A surface that mixes acidic side chains with exposed aromatic rings poses a double problem: a binder must cover the greasy patches without stranding nearby charges away from water. The site considered here, on a DUF6924 domain-containing protein from an unclassified Siphonobacter, is such a surface. All structures and outcomes below are computed predictions, not experimental measurements.

Target sequence: MATIPETEFPLILRTDFSNNDLVNMLYEEALKGNQEDEYTPYVEVLNDQSFEGFTPQDLLKLIPKDYAHNFMFILDSLTIQHPEHPFICLSLSEFTFGETLRFIPKELYILESNLFTANMLFEEFIDKTDIDGIFRATGWYS

Starting design, a 69-residue minibinder: SLLETGVDYLQSKGFSYEEAEDITLKLMGPNPDKQIKIIARRFKISYEEAEEEFHAMTMRQVIYVAKNR

Structure prediction before any mutation:
Amino acid sequence: MATIPETEFPLILRTDFSNNDLVNMLYEEALKGNQEDEYTPYVEVLNDQSFEGFTPQDLLKLIPKDYAHNFMFILDSLTIQHPEHPFICLSLSEFTFGETLRFIPKELYILESNLFTANMLFEEFIDKTDIDGIFRATGWYS
Amino acid sequence: SLLETGVDYLQSKGFSYEEAEDITLKLMGPNPDKQIKIIARRFKISYEEAEEEFHAMTMRQVIYVAKNR
Repeated sequence: MATIPETEFPLILRTDFSNNDLVNMLYEEALKGNQEDEYTPYVEVLNDQSFEGFTPQDLLKLIPKDYAHNFMFILDSLTIQHPEHPFICLSLSEFTFGETLRFIPKELYILESNLFTANMLFEEFIDKTDIDGIFRATGWYS
Repeated sequence: SLLETGVDYLQSKGFSYEEAEDITLKLMGPNPDKQIKIIARRFKISYEEAEEEFHAMTMRQVIYVAKNR
């Protein structure tokens, strides 16, 4: 029976186990962080096949009571299939519980650092996604 | 307390007491002590310093809700 573990850091939870080489490459890209600021995101990877094919809605039913994190990242089938490999950020915060957005792997550190500190809220990231629904940090460096 | 601070702020922005309390409690979450301990471990600071950070983090959310409601 699938259970979501209590972890020190937020999860990247994998739900598609069809392409290990690509997934490992995507983890490496997502975990690079920002080299200039010497920031590495604080996340833990969960590669448990019991989550094969789970949707964000399925995962919400499994969140433990008093879960420590207000968000989770998901690598799913679309992450593998889409040319930009967008992960999901799933909100576990009270006002946005169950809402999702997509983001490209290299921007994971922006989501992790700002959501953890509440420097930005989940709904602020929604407002900053591109018109196709994918957060790319467009305009953040200009 | 953080609850009183959040409620006072939201009431100053036109929320009723009941609305302000509900919003602040939801933003504080079900287990503030657990969150404070996580902050303390991550930044390698005392529980008291982490509590101050937790309060600041929560109040940023309170202020955002007031601005966007």

Each mutant is made from the current lead, the best design so far, and compared with it. Every replacement is in the binder.

## Mutant 1: F43H

Suppose F43H were present. Would the design be predicted to become a poorer binder?

Result: Yes, a poorer one. F43, in binder helix 3, packs against target F116, and with histidine there the complex cannot be modelled reliably. A smaller, more polar ring is probably a weaker partner for that phenylalanine.

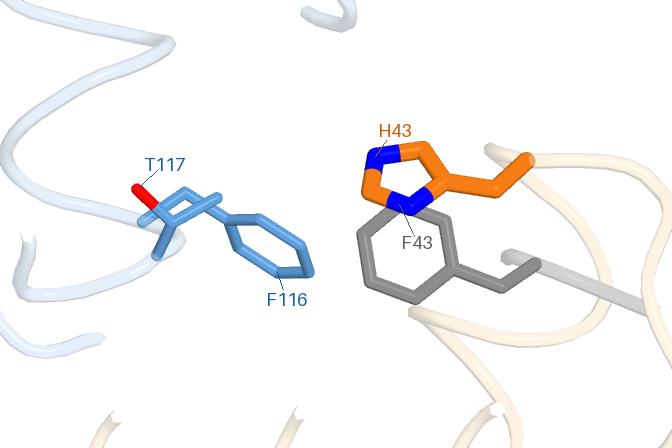
F43H near target F116 and T117, with the old side chain gray, the new one orange and target residues blue. Each close-up shows one of several predicted models, with close polar atoms joined by dashes; some don't hold up in repeat predictions, and the text doesn't count them.

## Mutant 2: K34L and R42M

If we swap in K34L and R42M, is the binder expected to hold the target any differently?

Result: Yes, it is expected to lose much of its hold. In helix 3, K34 forms a salt bridge with target E6, hydrogen-bonds to the D66 backbone and touches A68. R42 pairs with target E112 and lies against target Y42 and F116. The mutant has no dependable pose. Losing two positive charges plausibly hurts, but their shares cannot be separated.

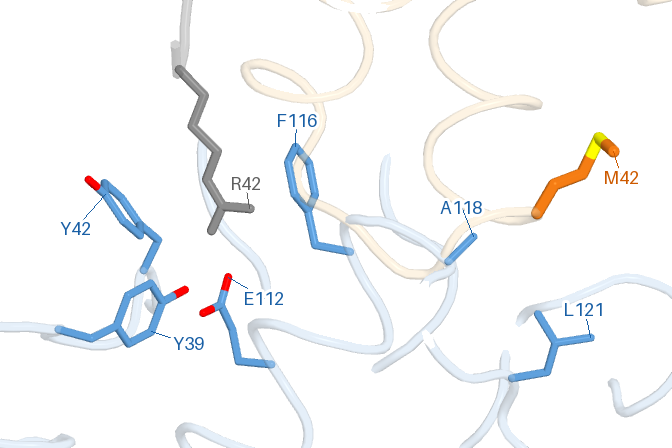
R42M, overlaid on the lead's pose, near target Y42, E112 and F116.

## Mutant 3: R60K

Would R60K likely compromise the modelled hold on the target?

Result: Yes, it likely would. R60, in helix 4, hydrogen-bonds to the backbone of target T117 and A118. Lysine keeps the charge, yet the binder's placement becomes uncertain. Arginine's longer reach and broad set of hydrogen-bond donors may be what this backbone needs.

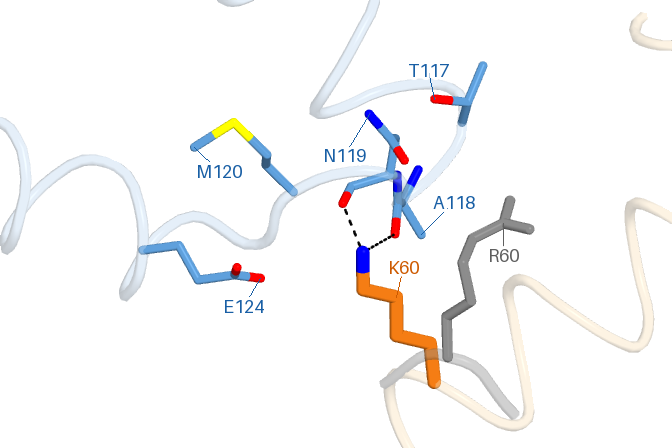
R60K beside target T117, A118 and N119.

## Mutant 4: R60A

Only mutants predicted to improve binding are worth keeping. Does R60A qualify?

Result: It does not; predicted binding falls sharply. Alanine has no side-chain donors for the backbone of target T117 and A118, and no convincing complex emerges. That it fares worse than lysine suggests that length or charge has some value even without arginine's geometry.

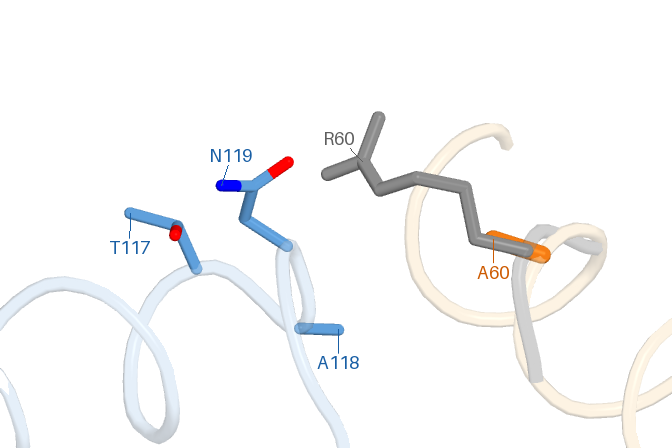
R60A beside target T117, A118 and N119.

## Mutant 5: I39R

Does the I39R mutant lose predicted affinity?

Result: Yes, predicted affinity is lost. I39, in helix 3, only grazes target F116, so its contacts explain little, and the mutant's pose is too uncertain to help. A long, charged side chain may fit poorly at the edge of this hydrophobic patch.

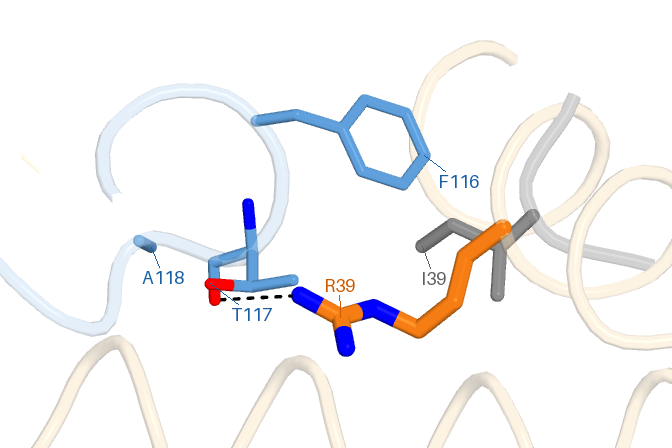
I39R near target F116, T117 and A118.

## Mutant 6: I23Y and K26F

Suppose I23Y and K26F were both present. Would a poorer binder be expected?

Result: Yes, a much poorer one. In helix 2, I23 rests on target F95, and K26 on E94 and F95. With both replaced, the binder has no trustworthy placement. Two new rings may crowd this loop, and the charge beside E94 is gone, but neither replacement is tested alone.

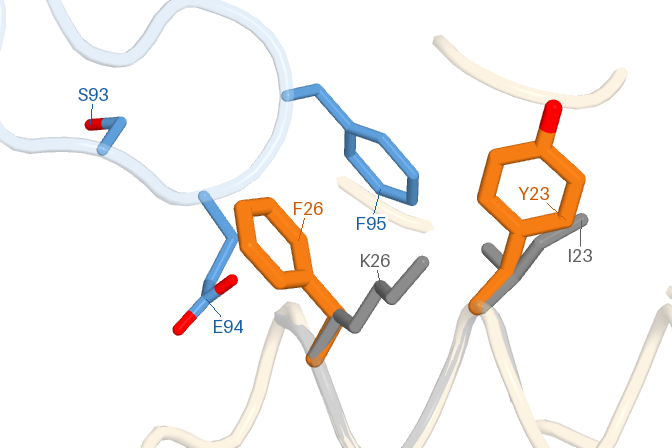
I23Y and K26F, overlaid on the lead's pose, near target S93, E94 and F95.

## Mutant 7: R42W

If we swap in R42W, does the modelled hold change?

Result: Yes, the modelled hold weakens, and the pose becomes unreliable. Tryptophan might seem a good neighbour for target Y42 and F116, but it cannot reproduce arginine's salt bridge with E112. Aromatic bulk apparently does not make up the difference.

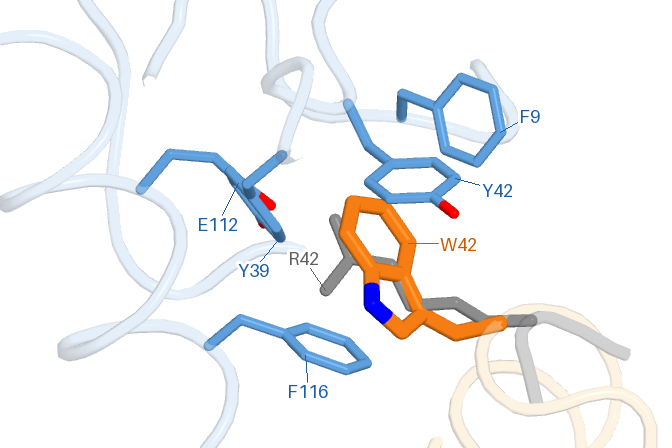
R42W among target Y39, Y42, E112 and F116.

## Mutant 8: K26R and P30K

Would K26R with P30K likely compromise the predicted hold?

Result: Unlikely; the hold is predicted to tighten. R26 keeps lysine's packing on target E94 and F95 and adds a salt bridge with E94. In the binder loop after helix 2, P30 brushed target D66, while K30 just brushes K65. The new salt bridge is a plausible cause, though credit belongs to the pair. Both replacements enter the current lead.

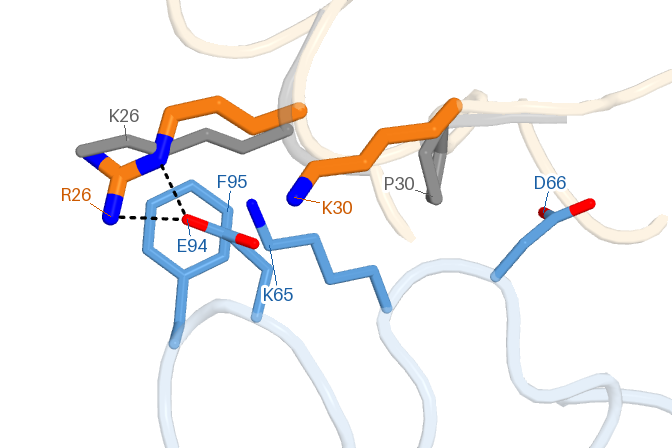
K26R and P30K near target K65, D66, E94 and F95.

## Mutant 9: L27A

Does L27A qualify as a predicted improvement in binding?

Result: It qualifies; predicted binding goes up. Alanine, in helix 2, still touches target F95, as leucine did. Meanwhile binder R26 gains a hydrogen bond to the target's E94 backbone, K30 gains a salt bridge with E94, and Q61 reaches F95. The smaller side chain probably lets this target loop settle closer. L27A joins the current lead.

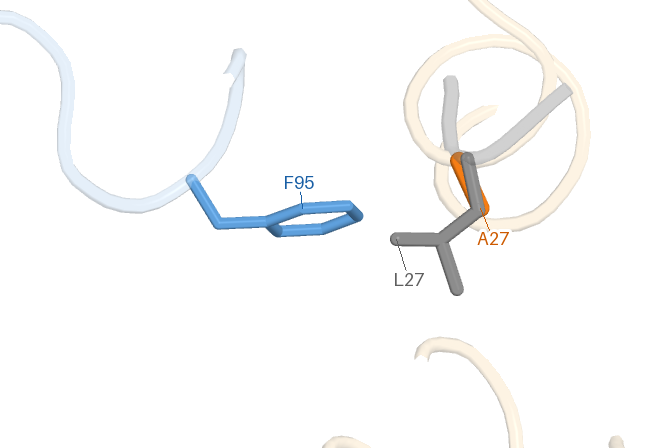
L27A beside target F95.

## Mutant 10: R42K

Does the R42K mutant lose computed affinity?

Result: Yes, a great deal of computed affinity is lost. In the current lead, R42 hydrogen-bonds to target Y39, packs on Y42 and F116, and pairs with E112. Lysine keeps all of these, and binder I39 even gains packing on F116, so the contacts do not explain the drop. Arginine's flat guanidinium group may suit the surrounding rings better than lysine's compact amine.

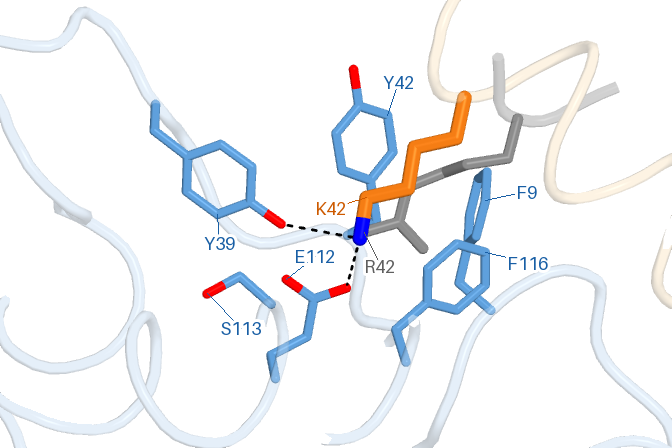
R42K among target Y39, Y42, E112 and F116.

## Mutant 11: F43A and R60M

Suppose F43A and R60M were present. Would the design be modelled as a poorer binder?

Result: Yes, a far poorer one. In the current lead, F43 packs on target F116 and R60 on A118. The mutant loses a ring at one position and a charged, hydrogen-bonding tip at the other, and it finds no credible pose. Both positions proved sensitive alone, so either could be responsible.

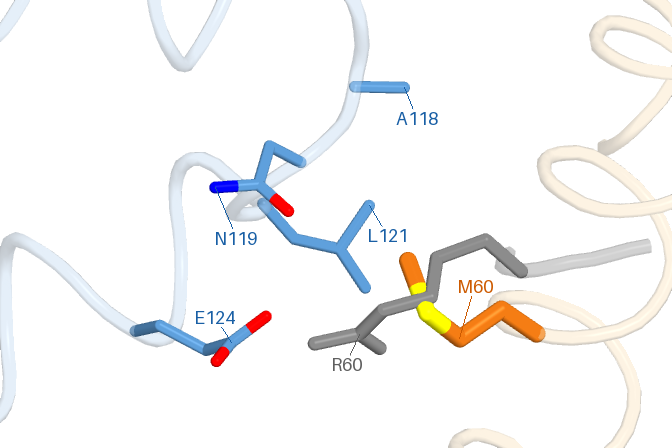
R60M near target A118, N119, L121 and E124.

## Mutant 12: Q35M

If we swap in Q35M, is the binder predicted to hold on any differently?

Result: Yes, it is predicted to hold on better. Q35, in helix 3, hydrogen-bonds to the backbone of target A68, whereas methionine packs on both A68 and F116. Binder I39 gains packing on F116, and K30 on E94. Binder N31 picks up a hydrogen bond to the target's D66 backbone as K34 loses its hydrogen bond and salt bridge with D66. Fuller hydrophobic cover of F116 seems to outweigh the polar losses. Q35M is carried into the current lead.

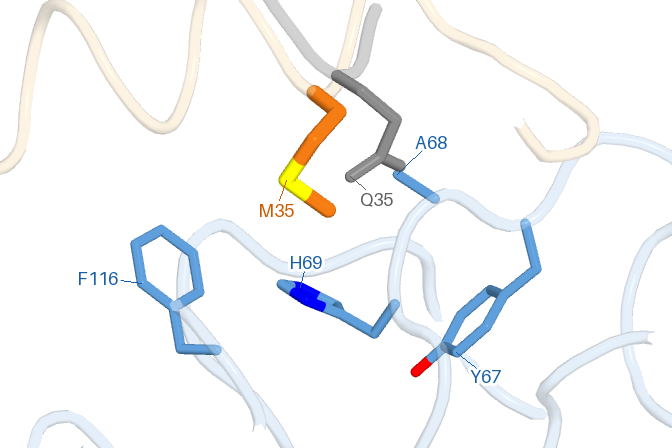
Q35M near target Y67, A68, H69 and F116.

## Mutant 13: R42S and R60M

Would R42S with R60M likely compromise the computed hold?

Result: Yes, and probably severely. Serine is too short to repeat R42's contacts with target Y42, F116 and E112. Methionine cannot supply R60's hydrogen bonds to the backbone of target T117 and A118. The binding arrangement is left unresolved, consistent with both arginines mattering.

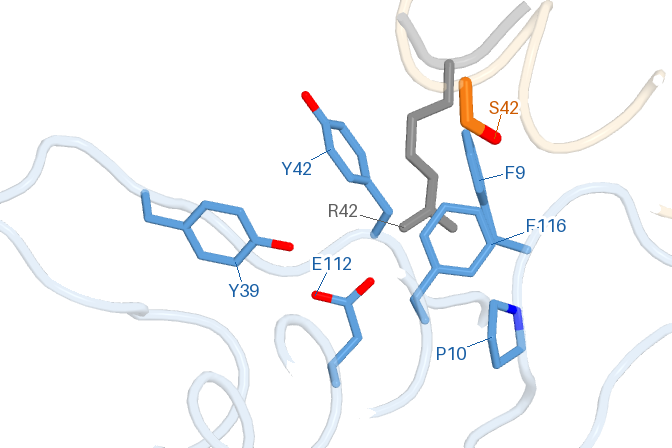
R42S among target Y39, Y42, E112 and F116.

## Mutant 14: Y64D

If the test is better predicted binding, does Y64D qualify?

Result: It does not; predicted binding goes down. Y64, in helix 4, lies across target L121, E123 and E124. Aspartate keeps only the L121 contact and puts a negative charge near E123, while binder Q61 loses its packing on L121. Repulsion and reduced coverage probably both contribute.

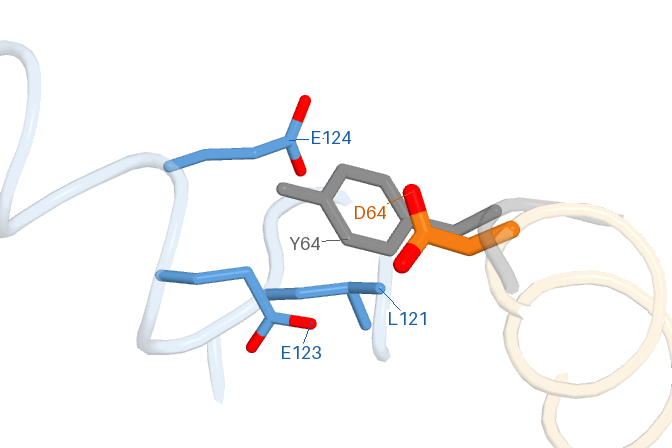
Y64D beside target L121, E123 and E124.

## Mutant 15: I39K and R42N

Does the mutant carrying I39K and R42N lose modelled affinity?

Result: Yes, modelled affinity falls steeply, and no reliable complex is found. I39 now packs on target F116, so lysine brings charge to a hydrophobic contact. Asparagine lacks both the reach and the charge that R42 offers target E112. Either change could account for the loss.

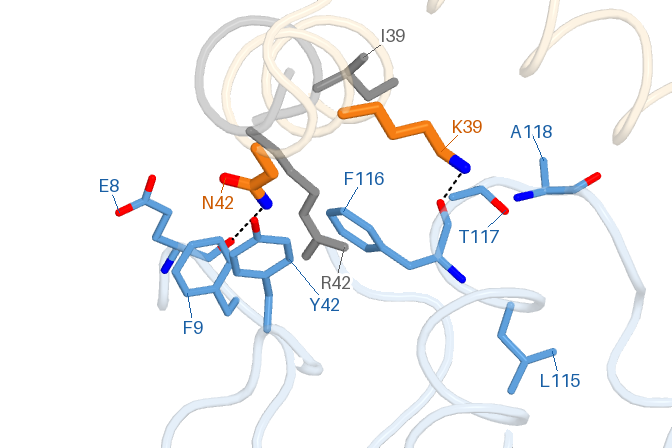
I39K and R42N near target F9, Y42 and F116.

## Mutant 16: R41Y and R42E

Suppose R41Y and R42E were present. Would predicted binding be poorer?

Result: Yes, much poorer. R41, in helix 3, packs on target E8 and forms a salt bridge with it; tyrosine touches F9 instead. Glutamate at binder position 42 still packs on target Y42 and F116 but brings like charge close to E112. Trading two salt bridges for a repulsion is the likely problem, though the two replacements are not separated.

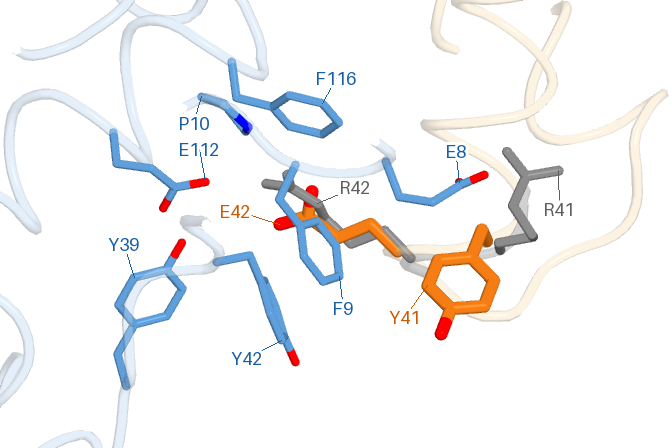
R41Y and R42E near target E8, F9, Y42, E112 and F116.

## Mutant 17: A27R

If we swap in A27R, does the expected hold on the target change?

Result: Yes, the expected hold weakens greatly. Arginine keeps alanine's contact with target F95 and adds a salt bridge with E123, and binder R26 gains one with E94. However, K30 loses its packing on target D66 and E94, and the hydrogen bonds to D66 rearrange. The contacts alone do not explain so large a drop. Since alanine also beats leucine here, bulk probably disturbs the close fit around F95.

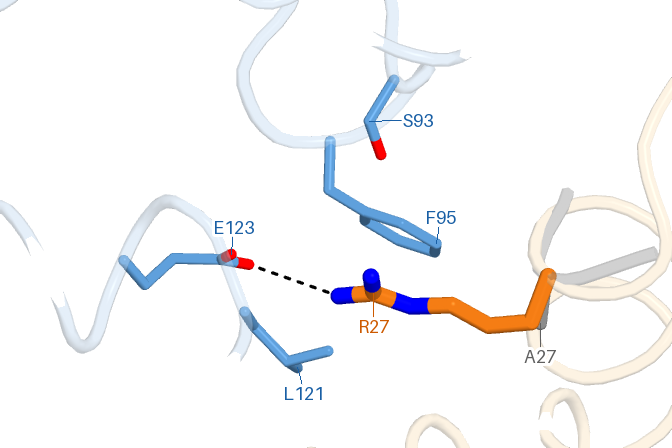
A27R near target F95, L121 and E123.

## The overall best design

The best design is mutant 12, which carries K26R, L27A, P30K and Q35M. It is predicted to bind far better than the starting design, and its interface is modelled with confidence.

Final sequence: SLLETGVDYLQSKGFSYEEAEDITLRAMGKNPDKMIKIIARRFKISYEEAEEEFHAMTMRQVIYVAKNR

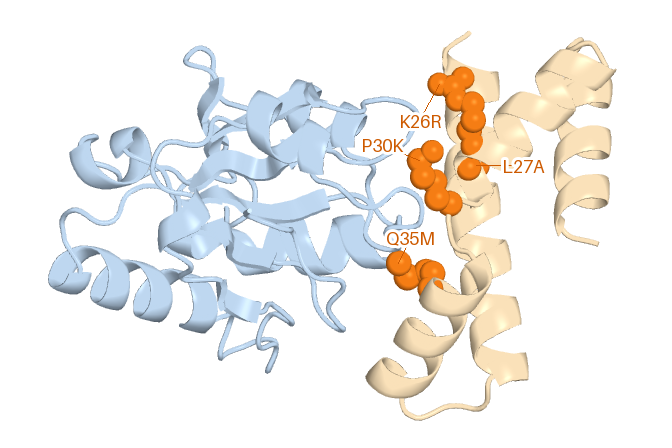
The final complex, with the target pale blue, the binder pale orange and side chains that differ from the start as orange spheres.

## What this target wants

The predictions favor close hydrophobic cover of two target phenylalanines. F116 is met by binder M35, I38, I39 and F43, where nonpolar side chains appear to suit it. F95 is met by I23, R26, A27, Q61 and V65, with a small side chain preferred at position 27.

Around these patches, the predictions favor arginine specifically at binder position 42, facing target E112 and the nearby rings, and at position 60, facing the T117 and A118 backbone. Lysine is an inadequate substitute at either. Binder R26 and K30 complement target E94, K34 pairs with E6, and R41 with E8, although none of these is tested alone. Binder Y64 supplies a broad, uncharged ring over target L121, E123 and E124.

The predictions argue against acidic residues facing target E112 or E123, charge at binder position 39, a more polar ring at 43, bulk at 27, and aromatics at 23 and 26 together. They also caution that an added salt bridge need not make a better design.